# Nanobody substitutions against methylated-DNA--[protein]-cysteine S-methyltransferase

Target, methylated-DNA--[protein]-cysteine S-methyltransferase: MNFHEKCYDLLKKIPKGKVTSYKEIANALGTKAYRAVGTAMNKNPNPVEVPCHRVVKTDGSLGGYAYGDIKKIALLKEEGIKVKDGKIVNFEAILHHFS

Starting nanobody, numbered sequentially: QVQLQESGGGLVMTGGSLRLSCAVSGRTSSLYDMAWFRQAPGKEREFVSGMFLPADFTYSADSVKDRFTISRDKTKNTVYLQMNSLKPEDTAVYYCAASRKILIYLGYDPEEYDYWGQGTQVTVSS

Co-folded model of the target and the binder:
């Protein structure tokens, strides 16, 4: 599998109601290429189904989304995830770590 | 192929209410954004209310946000526009629109939509 496909396979493991970070994905792939992970998120061919909206920055701030912050927040809210002032509420409690 | 069919228009007095329906048929599982637009004679189509379907996220034009509510019934593949406290200025043909693409912004621009209904006339009399 290529790098983007490896990213998307990891995304599919993030449970509904949880988030992860670009750093967690990069670490799971054995790389420090955080920007490359961000590029993979932007090029996701199956948005919503492959949940790139569940990927945020290490400090719990939203980061970007190919379809804009409003839709990212709306998708997260539908999953029971609260966002305040551009940051995930209770971030450490809902942060998904890959094994 | 998606087809949209509006209904529920008619004549109503100022202060009255109407509920418009947009029946969606065809390949409905791949729609992402839907909206109501309206067009008065001699004017451009203008955005009324929209919905981002995956999140049931709704938004409305400032001029109607306190009076109009967009909603849907997933089991009937139908989107509604509840219009309350109607004014003569609300007189227009109302159109339902849908997109198979997630719109990058909120769906204010009619050119972003792939599918349109035929429209239903709403007339608000004094």
């Amino acid at each position: 599998m290529n790098f983007h496909e490896k990213c998307y396979d990891l995304l599919k493991k993030i449970p509904k109601g949880k988030v992860t970070s670009y750093k967690e994905i990069a670490n799971a792939l054995g790389t420090k290429a955080y920007r490359a992970v961000g590029t993979a998120m932007n090029k996701n061919p199956n948005p919503v189904e492959v949940p790139c909206h569940r990927v945020v920055k290490t400090d719990g701030s939203l980061g970007g989304y190919a379809y804009g912050d409003i839709k990212k927040i709306a998708l997260l809210k539908e999953e029971g995830i609260k966002v305040k002032d551009g940051k995930i509420v209770n971030f450490e409690a809902i942060l998904h770590h890959f094994s | 192929q998606v087809q949209l069919q509006e209904s529920g228009g008619g004549l109503v007095m100022t202060g009255g209410s109407l509920r418009l329906s947009c029946a969606v048929s065809g390949r409905t599982s791949s729609l992402y954004d839907m909206a109501w637009f309206r067009q008065a004679p001699g004017k451009e189509r203008e955005f009324v209310s929209g919905m981002f379907l995956p999140a049931d996220f709704t938004y409305s034009a400032d001029s109607v946000k306190d009076r109009f509510t967009i909603s849907r019934d997933k089991t009937k593949n139908t989107v509604y526009l509840q219009m309350n406290s109607l004014k003569p200025e609300d007189t227009a043909v109302y159109y339902c629109a849908a997109s198979r693409k997630i719109l990058i912004y909120l769906g204010y621009d009619p050119e972003e939509y792939d599918y349109w209904g035929q429209g239903t006339q709403v007339t608000v009399s004094s």

Every structure and outcome here was computed, and none was measured.

## Candidate 1: p.Ala55Leu + p.Leu103Gln + p.Ile104Leu

In the nanobody's CDR2, Ala55 rested against target Ala74 and Leu75. In CDR3, Leu103 made a backbone hydrogen bond to target Lys71, and Ile104 grazed target Ala66 and Tyr67. The candidate scored far below the start. No reliable pose emerged; leucine may have been too large at position 55, but no substitution was isolated.

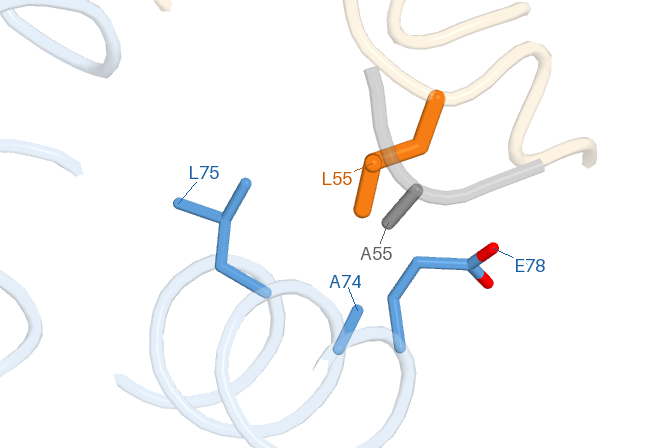
Binder p.Ala55Leu (old side chain gray, new orange) beside target Ala74, Leu75 and Glu78 (blue). Each close-up shows one of several predicted models, with close polar atoms joined by dashes; the discussion ignores those that don't recur across predictions.

## Candidate 2: p.Ile102Asn + p.Leu103Tyr + p.Leu106Phe

Binder Ile102 contacted target Pro47, Tyr67 and Lys71, binder Leu103 hydrogen-bonded to that lysine, and binder Leu106 lay against target Ile70. Predicted binding was greatly reduced relative to the start. The complex could not be modelled confidently, perhaps because polar and aromatic groups fitted poorly where aliphatic ones had been.

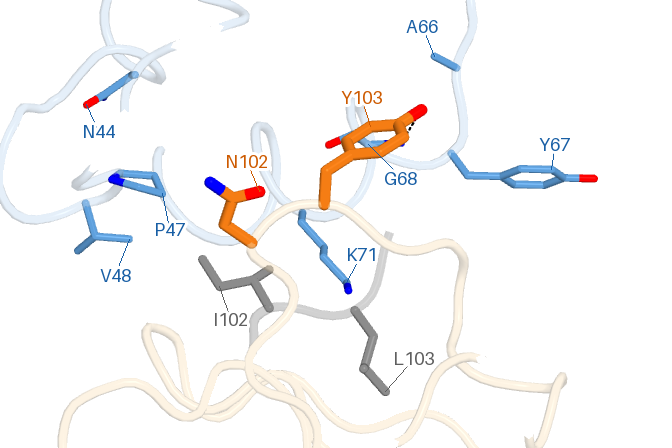
Binder p.Ile102Asn + p.Leu103Tyr among target residues including Pro47, Tyr67 and Lys71.

## Candidate 3: p.Asp33Glu + p.Phe52Trp + p.Thr58Pro

Asp33 in CDR1 formed a salt bridge with target Lys71, while binder Phe52 pressed against target Lys71 and Leu75. Binder Thr58 had no lasting contact. The candidate was far inferior to the start by the score. Its pose was uncertain, leaving the longer acid, larger ring and restrictive proline all possible causes.

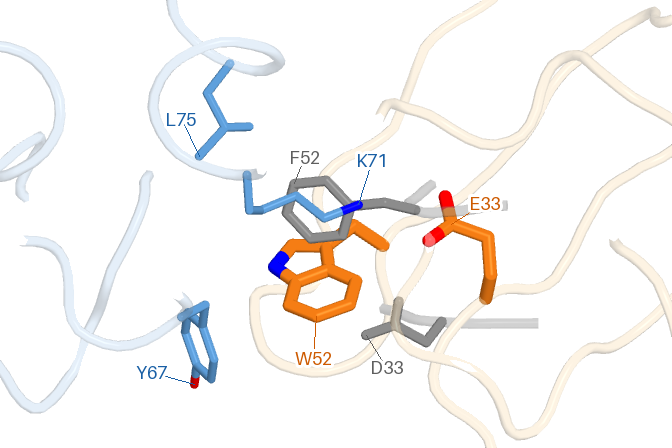
Binder p.Asp33Glu + p.Phe52Trp near target Tyr67, Lys71 and Leu75.

## Candidate 4: p.Ile104Lys

Binder Ile104 only brushed target Ala66 and Tyr67. With lysine there, predicted binding was improved over the start, and this became the running best. Lys104 lay against target Tyr67. Its long, flexible chain probably reached the ring more easily than branched isoleucine, while letting the charged tip stay solvated.

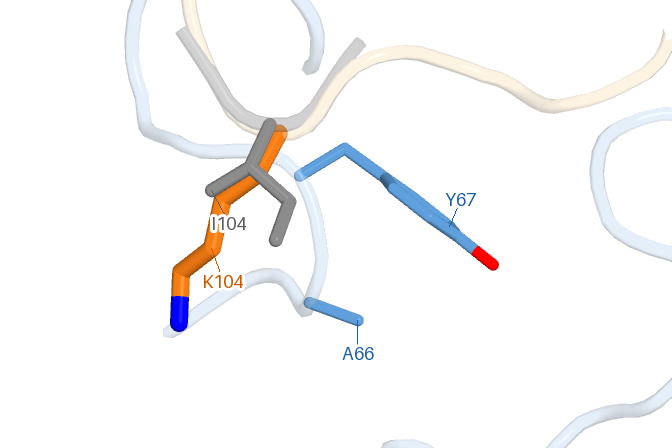
Binder p.Ile104Lys beside target Ala66 and Tyr67.

## Candidate 5: p.Asp56Ser

Asp56 in CDR2 made no persistent contact with the target. Predicted binding was essentially unchanged, so the running best stood. Serine found no steady partner either, suggesting that the charge here mattered little.

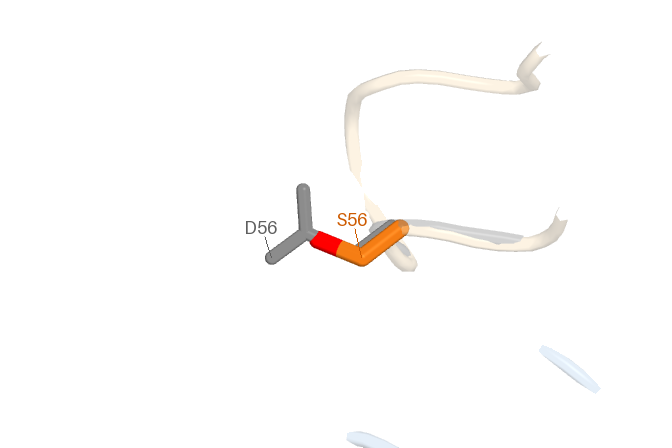
Binder p.Asp56Ser, with no target residue near enough to draw.

## Candidate 6: p.Ala55Trp

The methyl group of binder Ala55 met the target helix at Ala74 and Leu75. The tryptophan variant was predicted to bind much worse than the running best. It gave no dependable pose, most likely because a large indole could not fit so close to the helix.

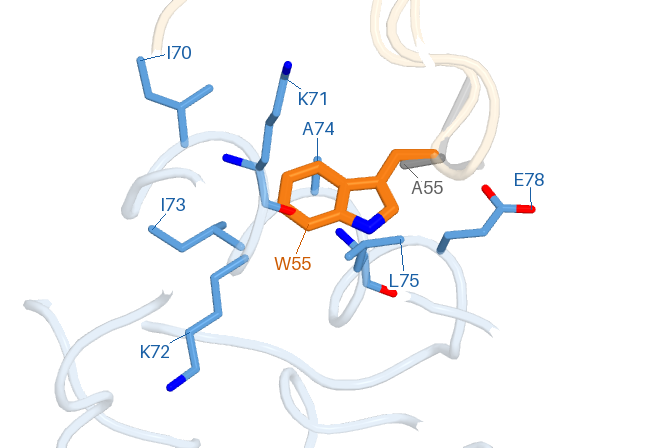
Binder p.Ala55Trp laid onto the earlier design's pose, near target residues including Ala74 and Leu75.

## Candidate 7: p.Leu103Gly

Binder Leu103 held target Lys71 through a backbone hydrogen bond. The candidate scored below the running best. That bond survived, and binder Tyr32 gained one to the backbone of target Pro47, so the contacts did not explain the decline. Glycine may have made CDR3 more flexible and costlier to order.

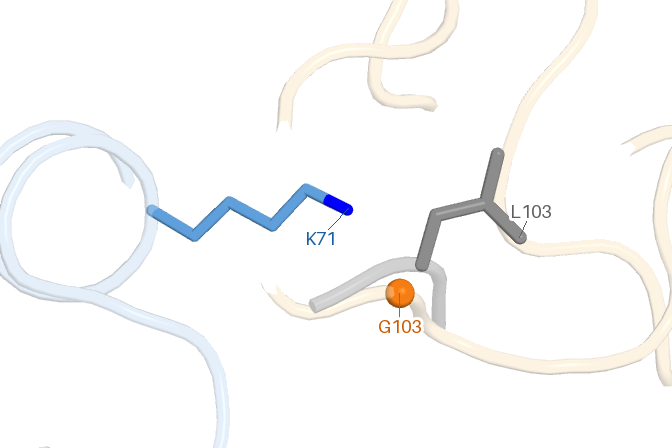
Binder p.Leu103Gly next to target Lys71.

## Candidate 8: p.Phe52Met

The ring of binder Phe52 covered target Lys71 and Leu75. Against the running best, the predicted effect was strongly negative. No convincing complex formed in the model. Methionine is also hydrophobic, so the ring's flat, rigid shape was probably important.

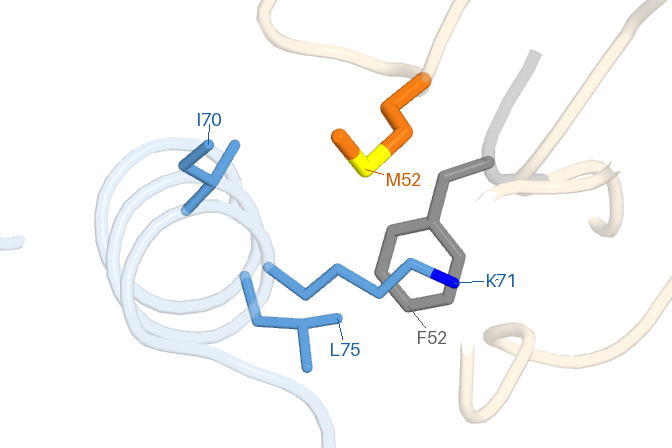
Binder p.Phe52Met with target Ile70, Lys71 and Leu75.

## Candidate 9: p.Asp33Glu + p.Asp56Ser + p.Tyr108Arg

Binder Asp33 paired with target Lys71, whereas binder Asp56 and Tyr108 had no stable contacts. The candidate scored above the running best and replaced it, carrying all three substitutions forward with Lys104.

Glu33 kept the salt bridge, and Ser56 and Arg108 remained without steady partners. Glutamate's extra reach may have suited the bridge, but its share could not be separated from arginine's; serine alone had been neutral. In hindsight, tryptophan or proline looked the likelier problem in candidate 3.

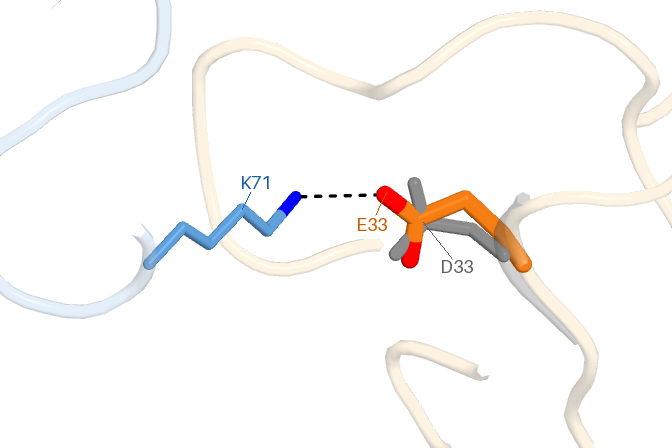
Binder p.Asp33Glu beside target Lys71.

## Candidate 10: p.Phe57Ile + p.Ile102Asp + p.Lys104Tyr

Binder Phe57 sat against target Ile70 and Ala74. In the new running best, Ile102 contacted target Pro47 and Tyr67, while Lys104 only skimmed target Ala66 and Tyr67. Predicted binding was sharply reduced. There was no trustworthy pose to inspect, but removing a ring and introducing an acid may have disturbed hydrophobic packing at both helix and loops.

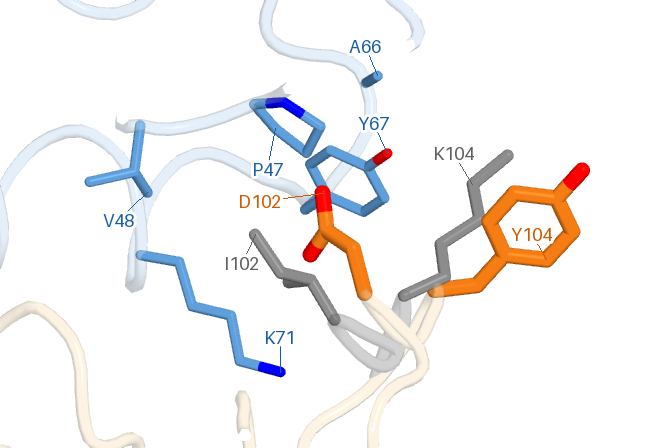
Binder p.Ile102Asp + p.Lys104Tyr laid onto the earlier design's pose, near target residues including Pro47, Ala66 and Tyr67.

## Candidate 11: p.Glu33Met

Binder Glu33 supplied the salt bridge to target Lys71. This candidate scored far below the running best and could not be placed reliably. Methionine is similar in length but uncharged, which suggested that the negative charge shared by aspartate and glutamate was what counted.

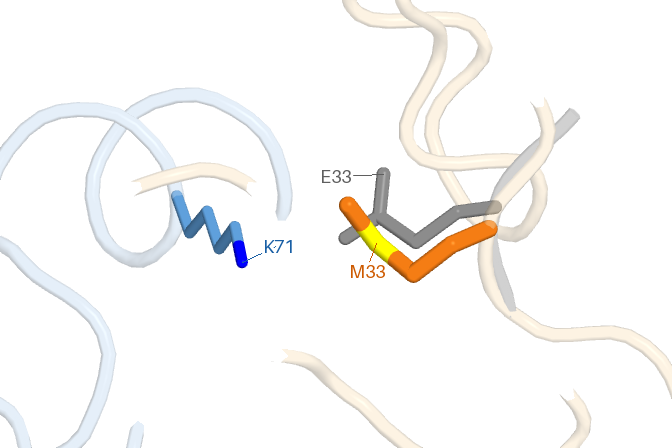
Binder p.Glu33Met near target Lys71.

## Candidate 12: p.Phe52Leu

Binder Phe52 still lay across target Lys71 and Leu75. With leucine, the nanobody was predicted to bind much worse than the running best. Leu52 nevertheless touched the same residues, and binder Tyr32 and Lys104 gained packing with target Pro47 and Tyr67, respectively. As with methionine, a nonaromatic side chain probably matched this surface less closely.

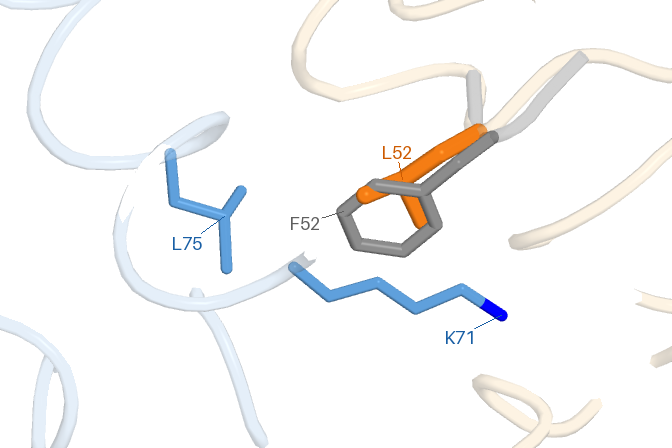
Binder p.Phe52Leu beside target Lys71 and Leu75.

## Candidate 13: p.Tyr32Gln + p.Pro54Met + p.Ala55Leu

Binder Tyr32 lightly touched target Pro47 and Val48. In CDR2, Pro54 met target Val48, and Ala55 met target Ala74 and Leu75. By the score, the candidate was far inferior to the running best. Its pose was unresolved, as with every enlargement of Ala55, although losing the rigid proline or the tyrosine could also have contributed.

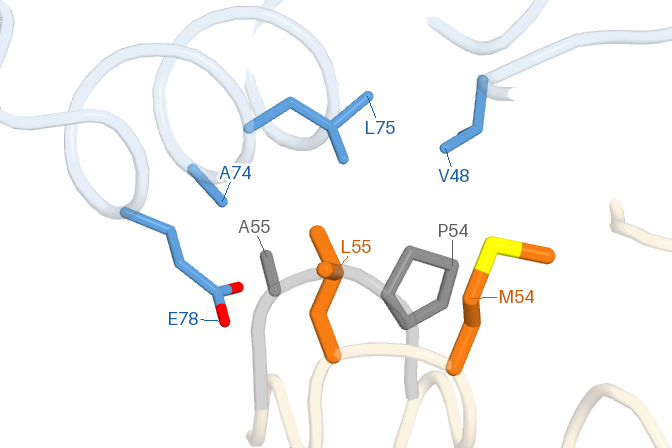
Binder p.Pro54Met + p.Ala55Leu with target Val48, Ala74, Leu75 and Glu78.

## Candidate 14: p.Ser56Asp + p.Thr58Pro + p.Lys104Leu

Binder Ser56 and Thr58 lacked lasting contacts, and Lys104 grazed target Ala66 and Tyr67. The predicted effect was strongly negative relative to the running best.

Asp56 and Pro58 gained no partners. Leu104 settled against target Tyr67, and binder Tyr32 against target Pro47 and Val48, but binder Tyr105 lost its backbone hydrogen bond to target Lys71. That loss, or strain from the proline also present in candidate 3, may have outweighed the added packing.

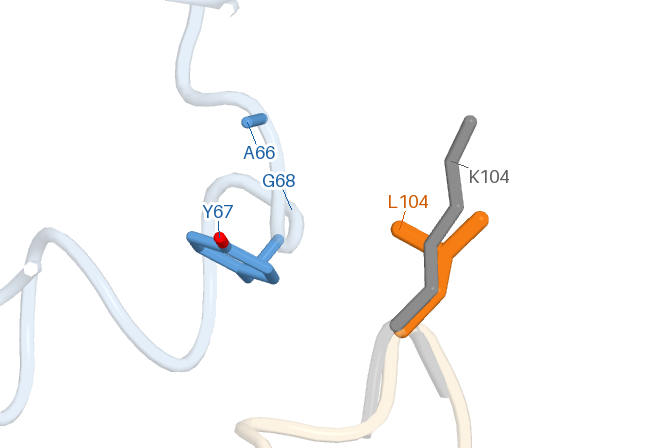
Binder p.Lys104Leu near target Ala66, Tyr67 and Gly68.

## Candidate 15: p.Tyr105Asn

Binder Tyr105 hydrogen-bonded to target Lys71 through its backbone. Predicted binding was improved, and the asparagine variant became the running best. Asn105 made the same bond, so the contacts offered no explanation. Possibly the smaller polar side chain suited the loop's conformation better.

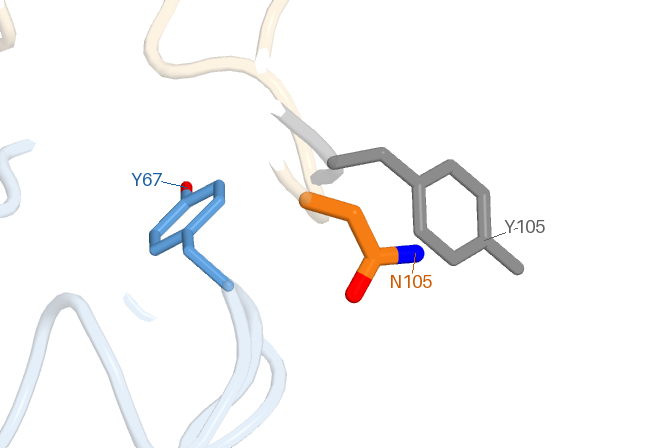
Binder p.Tyr105Asn beside target Tyr67.

## Candidate 16: p.Gly107Ala

Gly107 in CDR3 had no consistent target contact. The candidate scored about level with the running best and was not kept. Ala107 made no steady contact either. Binder Asn105 gained a backbone-to-backbone hydrogen bond with target Tyr67, apparently without net benefit.

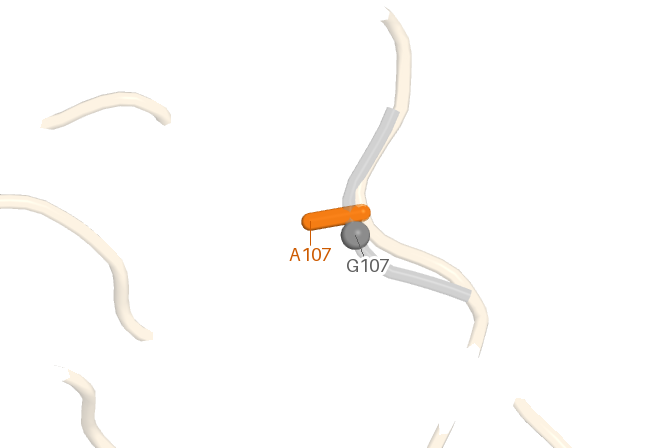
Binder p.Gly107Ala, with no target residue within drawing distance.

## Candidate 17: p.Ile102Asp

Binder Ile102 nestled against target Pro47 and Tyr67. Predicted binding was greatly reduced from the running best. Asp102 kept the Pro47 contact and formed a salt bridge with target Lys71, but no longer packed against Tyr67; binder Tyr32 also came to rest on target Pro47. The new ion pair probably could not repay the lost hydrophobic packing and the cost of desolvating a carboxylate.

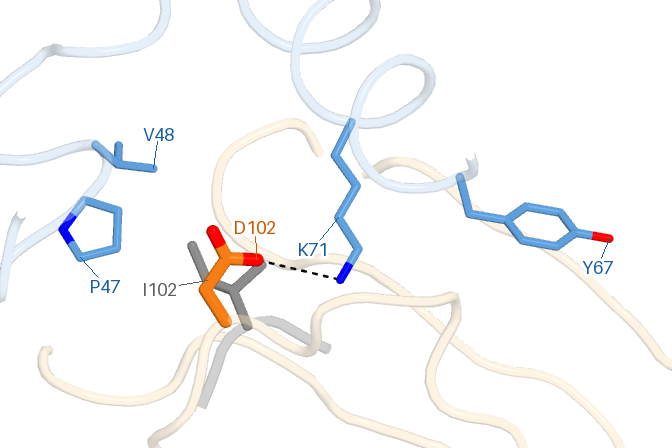
Binder p.Ile102Asp among target Pro47, Val48, Tyr67 and Lys71.

## The final design and what the target wants

Candidate 15 was the overall best, carrying p.Asp33Glu + p.Asp56Ser + p.Ile104Lys + p.Tyr105Asn + p.Tyr108Arg. It scored far above the start, with a confidently predicted interface.

Final sequence: QVQLQESGGGLVMTGGSLRLSCAVSGRTSSLYEMAWFRQAPGKEREFVSGMFLPASFTYSADSVKDRFTISRDKTKNTVYLQMNSLKPEDTAVYYCAASRKILKNLGRDPEEYDYWGQGTQVTVSS

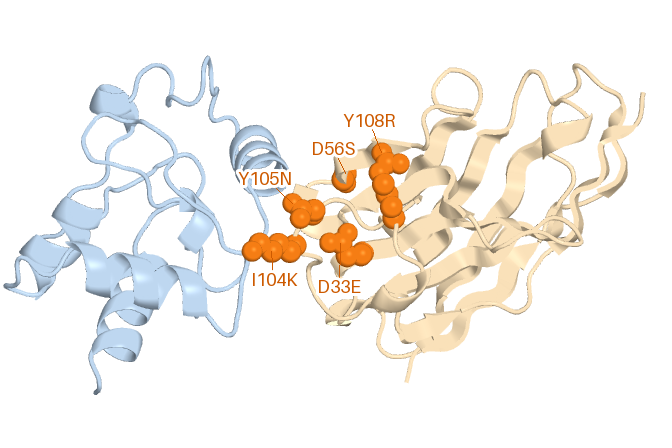
The whole final complex, with the target pale blue, the binder pale orange and side chains differing from the start as orange spheres.

The predictions favored a binder organized around target Lys71: an acid at position 33 for its charge, phenylalanine at 52 against it and neighboring Leu75, and backbone hydrogen bonds from 103 and 105. Side chains mattered even at those backbone contacts, with leucine preferred to glycine at 103 and asparagine to tyrosine at 105.

Around that center, they favored a small alanine at 55 against the target helix, hydrophobic isoleucine at 102 against target Pro47 and Tyr67, and lysine at 104 alongside that tyrosine. Binder Pro54 and Phe57 supplied further nonpolar packing, though neither was varied alone.

The predictions argued against neutralizing position 33, replacing the ring at 52, enlarging 55 or putting an acid at 102, and less certainly against proline at 58. Extra contacts alone were a poor guide, since several candidates gained them and still scored below the running best.